# Fitting a nanobody to ATP synthase subunit alpha

The surface this nanobody covers consists of helices and a short strand in a portion of F0F1 ATP synthase subunit alpha from Betaproteobacteria. All structures and outcomes here are computed, and none has been confirmed by experiment.

Target: MQVWELAVSLYAVNNGYLDEVEVEKVLSFEKGLKDELKNKHADLIGRIEDTKELSKEDEAALKDIVASFKSGGSY

Starting nanobody: QVQLQESGGGLVQPGGSLRLSCAASGRTSDSEYFGWFRQAPGKGREFVASIILKFNFIDYTDSVKGRFTISRDNAKNTMYLQMNNLKPEDTATYYCARLTFVRRPGSLRFRMHWGQGTQVTVSS

Backbone model:
Amino acid sequence: MQVWELAVSLYAVNNGYLDEVEVEKVLSFEKGLKDELKNKHADLIGRIEDTKELSKEDEAALKDIVASFKSGGSY
Amino acid sequence: QVQLQESGGGLVQPGGSLRLSCAASGRTSDSEYFGWFRQAPGKGREFVASIILKFNFIDYTDSVKGRFTISRDNAKNTMYLQMNNLKPEDTATYYCARLTFVRRPGSLRFRMHWGQGTQVTVSS
């Protein structure tokens, strides 16, 4: 497991993104979100992995990505 | 600051079992990441297992699936690694780890915090 994967999972838990996800869908949500990031946002997760930080701009981007995935994603 | 202390290592024969414990000093929650990593002599530290208790997020490296079980006792601030059917290739120093976020001006920094390690030796 890479650092960005751990960071994204922990960020989603700690910021309440999973709180209203149905219990039986929580694991597929997490997997699907990580796949979305790998497929469409490689530069973002690359910066997280390389720097071990989430800049203010990248945090805003991550929030938008997670919110969009939560409302419109297939999981 | 949370400090981590591993225990339960030792010498065991192939096919044997050990249970590792990781005691955390200070307050922890069910939303925190904890993991086990291991390091064989001359090699890098490798992932073994992890848990975020709140949503039962548990992951294992492939070579330990079905043999190792991670668990956590919130009441005792303790995480466990039950290791069954041990093999010589499981010989390593095992480290407990905690991943945290630290808010800084302009960024959110990820920090991995490590225990001191406990030795597991699997040998005839």

Numbering is sequential along each chain. Substitutions are always in the nanobody, and the residues they contact are the target's. Each variant is compared with the parent, the best design so far.

## Variant 1

In CDR2, Ile52 rests on target Ser9, Leu10 and Val13, Phe57 spans Val13, Leu18, Val26, Leu27 and Glu30, and Asp59 touches Met1. Do arginine, methionine and isoleucine in their respective places help or harm binding?

Prediction: They harm it. No reliable pose emerges, though arginine's charge may suit this largely nonpolar patch poorly.

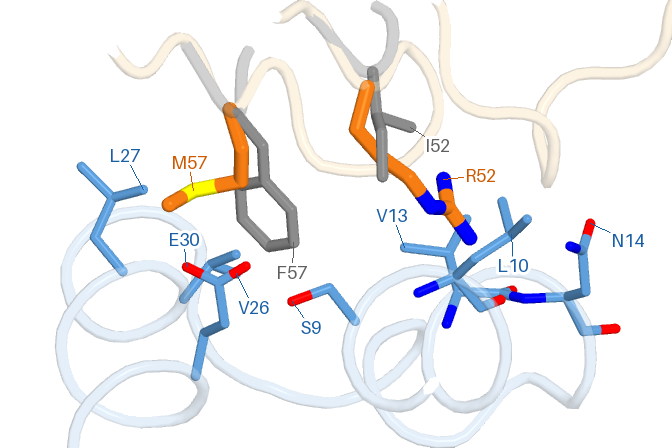
Arginine for Ile52 and methionine for Phe57, overlaid on the parent's pose near target Leu10, Val13 and Val26, with old side chains gray, new ones orange and target residues blue. Only one of the repeated predictions is pictured each time, with dashes for its possible hydrogen bonds; a bond that most other predictions lack is treated as absent in the text.

## Variant 2

Glu32 grazes target Leu10, Asp59 touches Met1, and Arg103 forms a salt bridge with Glu59. Is it true that arginine, leucine and lysine, respectively, would leave binding unaffected?

Prediction: No, it would drop sharply. The pose is too uncertain to explain why.

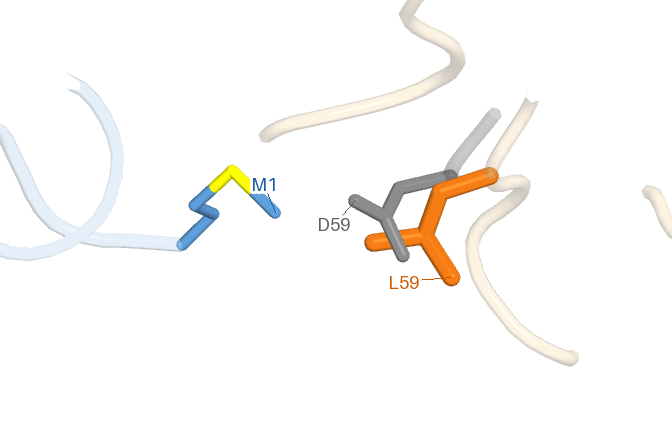
Leucine in place of Asp59, with target Met1.

## Variant 3

Phe55 covers target Val13, Leu18 and Val26, Phe57 lies alongside, and Arg104 brushes Glu53. Briefly: what do glutamine, leucine and proline, respectively, do to binding?

Prediction: They impair it. No dependable pose results, but polar glutamine may be a poor cover for those hydrophobic residues.

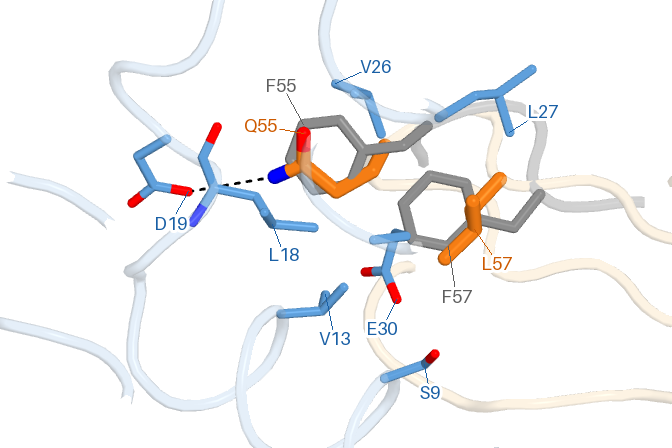
Glutamine for Phe55 and leucine for Phe57, with target Val13, Leu18 and Val26.

## Variant 4

Ser31 skims target Leu10, Val13 and Asn14, Phe101 contacts Ala7, Leu10 and Tyr11, and Ser107 lightly touches the stretch from Glu53 to Lys56. Do lysine, leucine and arginine, respectively, help or harm?

Prediction: They help binding, and this variant becomes the parent. Lys31 packs against target Val13, Leu101 keeps Leu10, and Arg107 forms a salt bridge with Glu53. Turning glancing contacts into firmer ones may explain the gain.

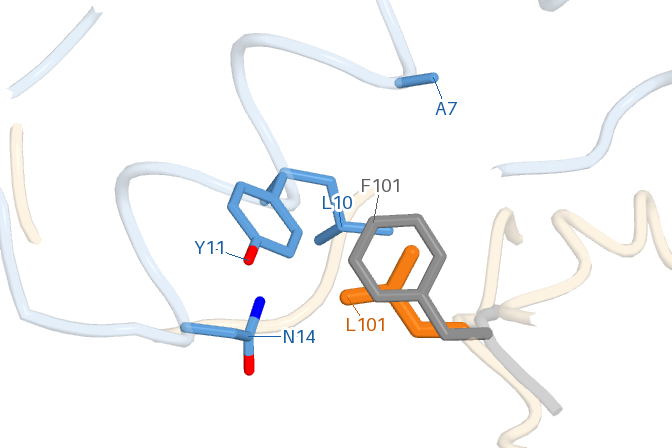
Leucine in place of Phe101, with target Ala7, Leu10 and Tyr11.

## Variant 5

Tyr33 sits on target Leu6, Phe57 spans the patch around Val26, and Arg109 pairs with Glu53. Would leucine in place of both aromatics, with lysine in place of Arg109, leave binding unaffected?

Prediction: No, it would rise greatly, making this the new parent. Leu33 keeps target Leu6, which framework Phe47 now reaches too. Leu57 touches only Val26 and Glu30, and Lys109 lies against Glu53 without a salt bridge. Smaller side chains may let the nanobody settle better, but the contacts do not explain so large a gain.

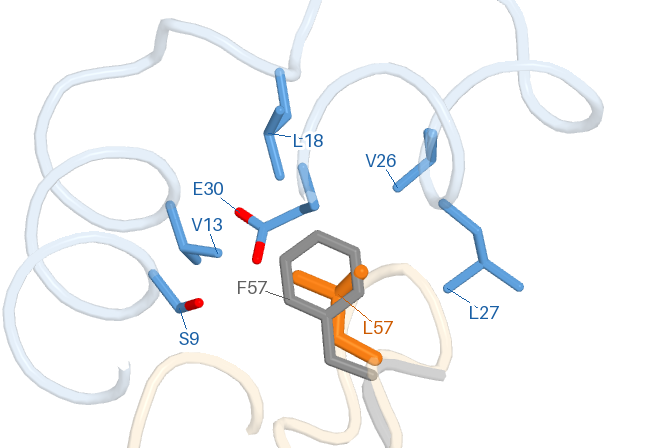
Leucine in place of Phe57, with target Val26, Leu27 and Glu30.

## Variant 6

Leu108 contacts target Tyr11 and Leu54, Lys109 touches Glu53, and Phe110 nestles among Ala7, Ile48, Lys52, Glu53 and Leu54. Briefly: phenylalanine, asparagine and tryptophan, respectively, and binding?

Prediction: They impair it severely. Phe108 adds target Glu59 and Asn109 hydrogen-bonds to Glu53, but Trp110 loses Leu54 and the backbone hydrogen bond to Lys52. Larger rings may disturb CDR3's pairing with the target strand.

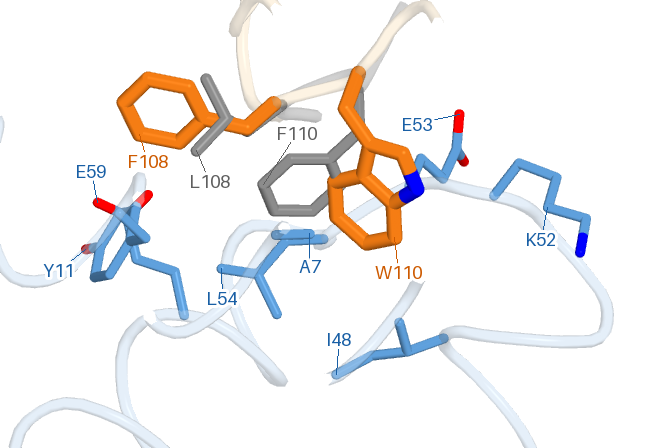
Phenylalanine for Leu108 and tryptophan for Phe110, with target Tyr11, Lys52 and Leu54.

## Variant 7

Leu33 touches target Leu6, Phe55 covers Val13, Leu18 and Val26, and Leu101 meets Leu10 and Asn14. Do isoleucine, lysine and tyrosine, respectively, help or harm?

Prediction: They harm binding. Ile33 adds target Leu10 and Tyr101 hydrogen-bonds to Asn15. Lys55 pairs with Asp19 but abandons Leu18 and Val26, while the nanobody's Lys31 loses its contacts. The new polar bonds may not repay the lost packing.

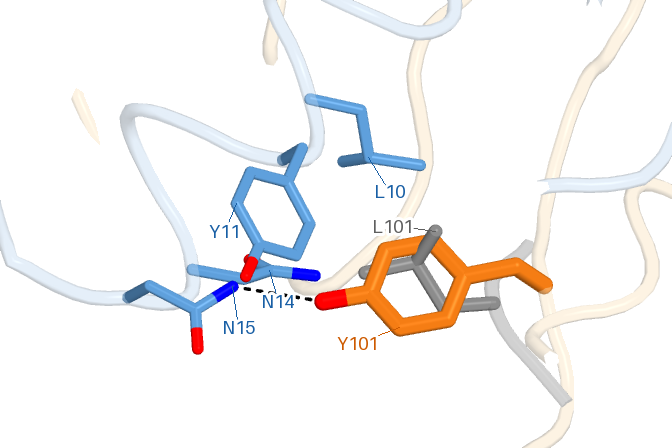
Tyrosine in place of Leu101, with target Leu10, Tyr11 and Asn15.

## Variant 8

Leu99 lies on target Leu6 and Leu10, while Leu108 and Phe110 hold the strand around Leu54. Would tyrosine in place of Leu99 and tryptophan at the other two leave binding unaffected?

Prediction: No, it would drop. Tyr99 adds target Ala7, Trp108 hydrogen-bonds to Glu59, and Trp110 to the backbone of Ala7. These added contacts do not explain the loss, though crowding is plausible.

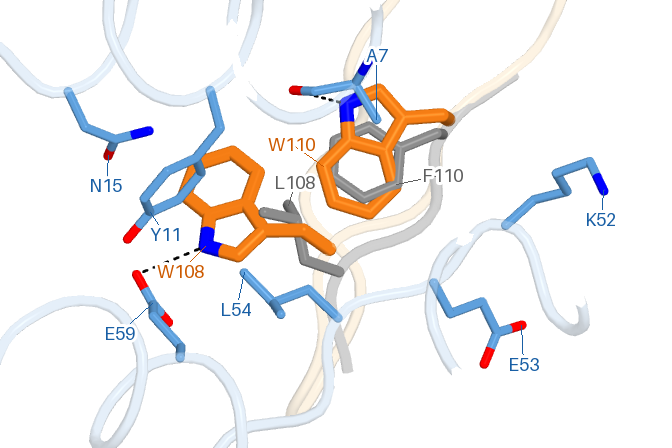
Tryptophan for Leu108 and Phe110, with target Ala7, Leu54 and Glu59.

## Variant 9

Lys31 contacts target Val13 and Asn14, Arg107 pairs with Glu53, and Lys109 also touches Glu53. Briefly: what follows from phenylalanine, glutamate and histidine, respectively?

Prediction: Weaker binding. Phe31 preserves the old contacts and His109 hydrogen-bonds to target Glu53. Glu107, however, puts a negative charge beside that same glutamate, so repulsion is a likely contributor.

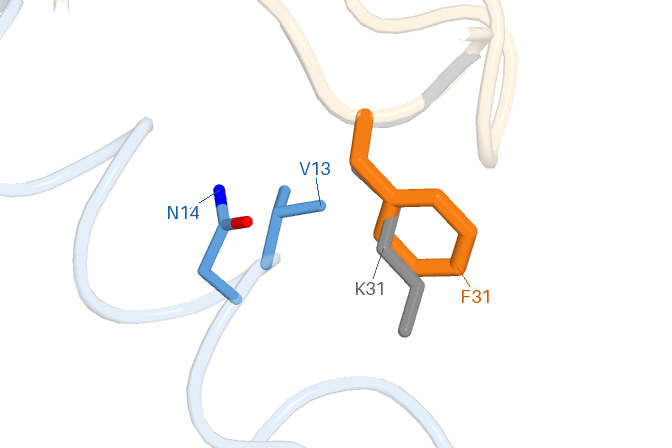
Phenylalanine in place of Lys31, with target Val13 and Asn14.

## Variant 10

Phe55 covers target Val13, Leu18 and Val26, Gly106 makes a backbone hydrogen bond with Lys56, and Arg107 pairs with Glu53. Do isoleucine, glutamine and tryptophan, respectively, help or harm?

Prediction: Neither, really, so the parent stays. Ile55 keeps target Val13 and Leu18, Gln106 keeps the backbone bond, and Trp107 leans on Glu53. Packing may compensate for the lost salt bridge.

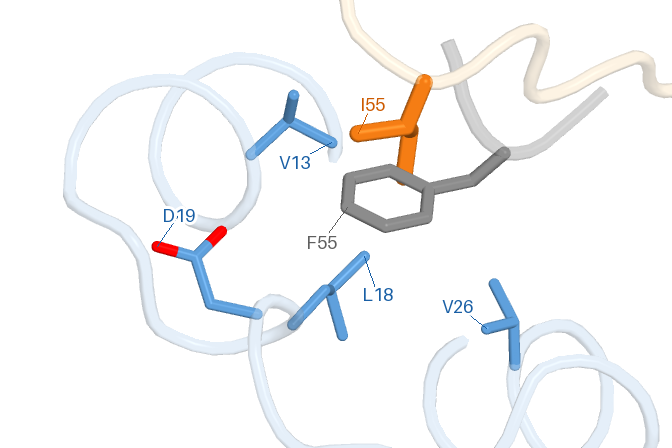
Isoleucine in place of Phe55, with target Val13, Leu18 and Val26.

## Variant 11

Phe55 again starts on the patch around target Leu18, Leu108 on Tyr11 and Leu54, and Phe110 in the pocket by Ala7 and Ile48. Would isoleucine, isoleucine and leucine, respectively, leave binding unaffected?

Prediction: Yes, essentially unaffected. Ile55 gives up target Val26, Ile108 adds Glu59, and Leu110 touches only Lys52. The backbone bonds to Lys52 and Leu54 survive, suggesting that moderate hydrophobic side chains can support this pairing.

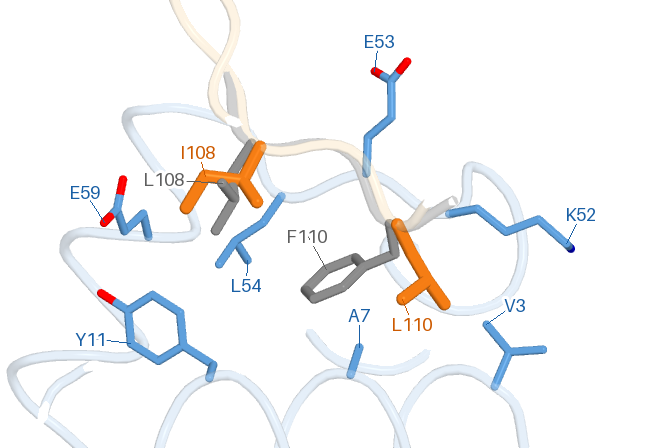
Isoleucine for Leu108 and leucine for Phe110, with target Tyr11, Lys52 and Leu54.

## Variant 12

Asn56 grazes target Leu27, Lys109 touches Glu53, and Phe110 occupies its pocket. Briefly: glycine, arginine and leucine, respectively, and binding?

Prediction: No appreciable effect. Gly56 stays marginal, Arg109 regains its salt bridge to target Glu53, and Leu110 again holds only Lys52. Gains and losses may cancel.

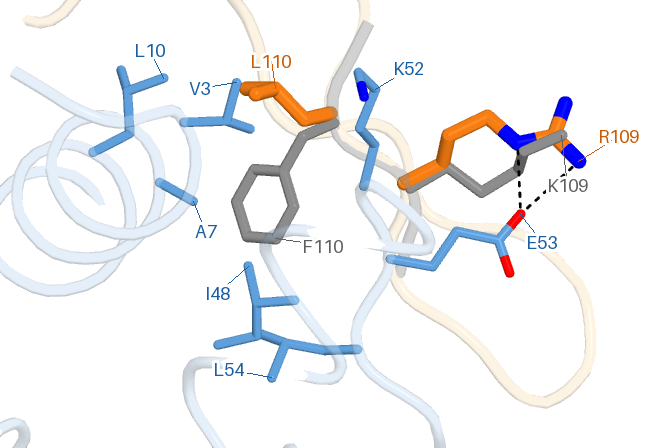
Arginine for Lys109 and leucine for Phe110, with target Lys52 and Glu53.

## Variant 13

Leu33 rests on target Leu6, Asn56 brushes Leu27, and Phe110 reaches Ala7 and Ile48. Do isoleucine, threonine and serine, respectively, help or harm?

Prediction: They harm binding greatly. Ile33 shifts to target Ser9 and Leu10, and Thr56 makes no lasting contact. Ser110 hydrogen-bonds to the backbone of Lys52 but loses all packing, probably being too small and polar for the pocket.

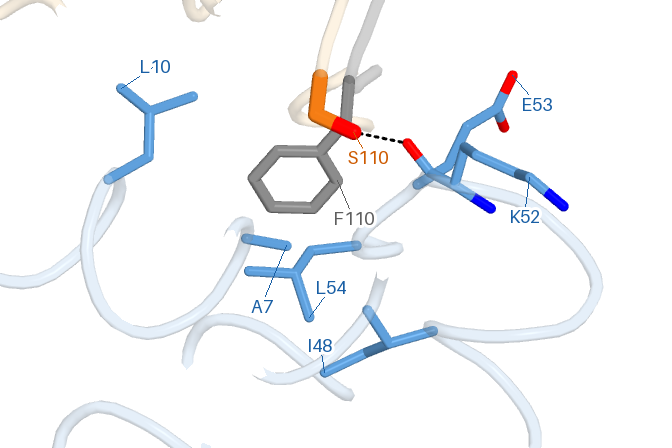
Serine in place of Phe110, with target Ala7, Ile48 and Lys52.

## Variant 14

Leu57 touches target Val26 and Glu30, Leu99 covers Leu6 and Leu10, and Arg107 pairs with Glu53. Would isoleucine, arginine and isoleucine, respectively, leave binding unaffected?

Prediction: No, it would fall. Ile57 keeps its contacts, Arg99 loses target Leu6, and Ile107 merely rests against Glu53. A charge on the hydrophobic helix face may be costly.

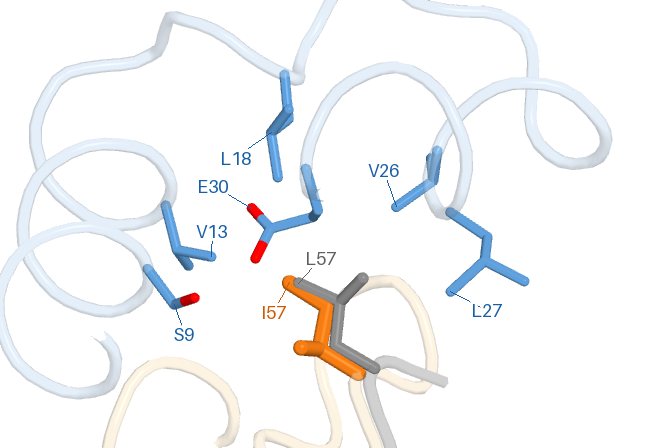
Isoleucine in place of Leu57, with target Val26 and Glu30.

## Variant 15

Ile52 contacts target Ser9 and Val13, Leu101 meets Leu10 and Asn14, and Phe110 sits in its pocket. Briefly: what do phenylalanine, tryptophan and isoleucine, respectively, do to binding?

Prediction: They impair it. Phe52 adds target Leu10, Trp101 stretches from Ala7 to Leu54, and Ile110 retains only Ala7 and Lys52. The extra bulk may displace neighbors, since the nanobody's Leu99 loses target Leu10.

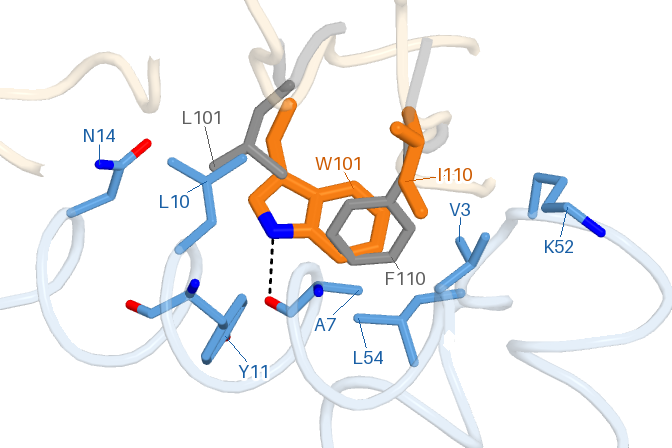
Tryptophan for Leu101 and isoleucine for Phe110, with target Ala7, Leu10 and Leu54.

## Variant 16

Lys31 contacts target Val13 and Asn14, Leu99 covers Leu6 and Leu10, and Phe110 lies between Ala7 and the strand. Do alanine, isoleucine and aspartate, respectively, help or harm?

Prediction: They harm binding greatly. No trustworthy pose emerges, but aspartate would bring negative charge into a hydrophobic pocket beside target Glu53.

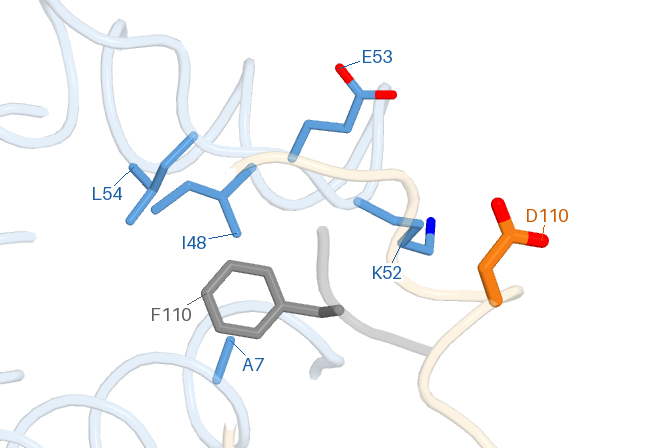
Aspartate in place of Phe110, overlaid on the parent's pose near target Ala7, Ile48 and Glu53.

## What this target wants

The best design is variant 5, carrying Lys31, Leu33, Leu57, Leu101, Arg107 and Lys109. It is predicted to bind far better than the start, with moderate confidence in the modelled interface.

Final nanobody: QVQLQESGGGLVQPGGSLRLSCAASGRTSDKELFGWFRQAPGKGREFVASIILKFNLIDYTDSVKGRFTISRDNAKNTMYLQMNNLKPEDTATYYCARLTLVRRPGRLKFRMHWGQGTQVTVSS

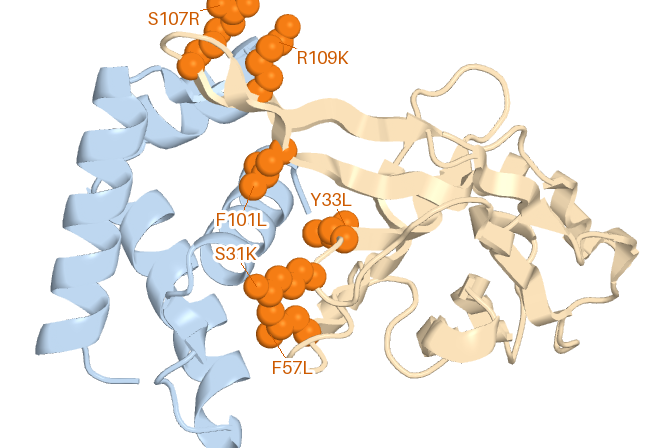
The final complex, with the target pale blue, the nanobody pale orange and side chains that differ from the start as orange spheres.

Because substitutions always come together, each position's preference is an inference. The predictions favor moderate hydrophobic side chains against the target's helices: leucine at nanobody positions 33, 99 and 101 over target Leu6 and Leu10, isoleucine at 52 by Val13, and phenylalanine or isoleucine at 55 over Leu18. Leucine at 57 appears in both a loss and a large gain, so its value may depend on its companions.

In CDR3, they favor backbone pairing of positions 106, 108 and 110 with target Lys56, Leu54 and Lys52, using leucine or isoleucine at 108 and phenylalanine or leucine at 110. Positive side chains at 103, 107 and 109 suit target Glu59 and Glu53, although the salt bridge from 107 appears replaceable.

The predictions argue against negative charge near target Glu53, polar or charged side chains at nanobody positions 52, 55, 99 and 110, and larger rings at 99, 101, 108 and 110, even when those rings add contacts.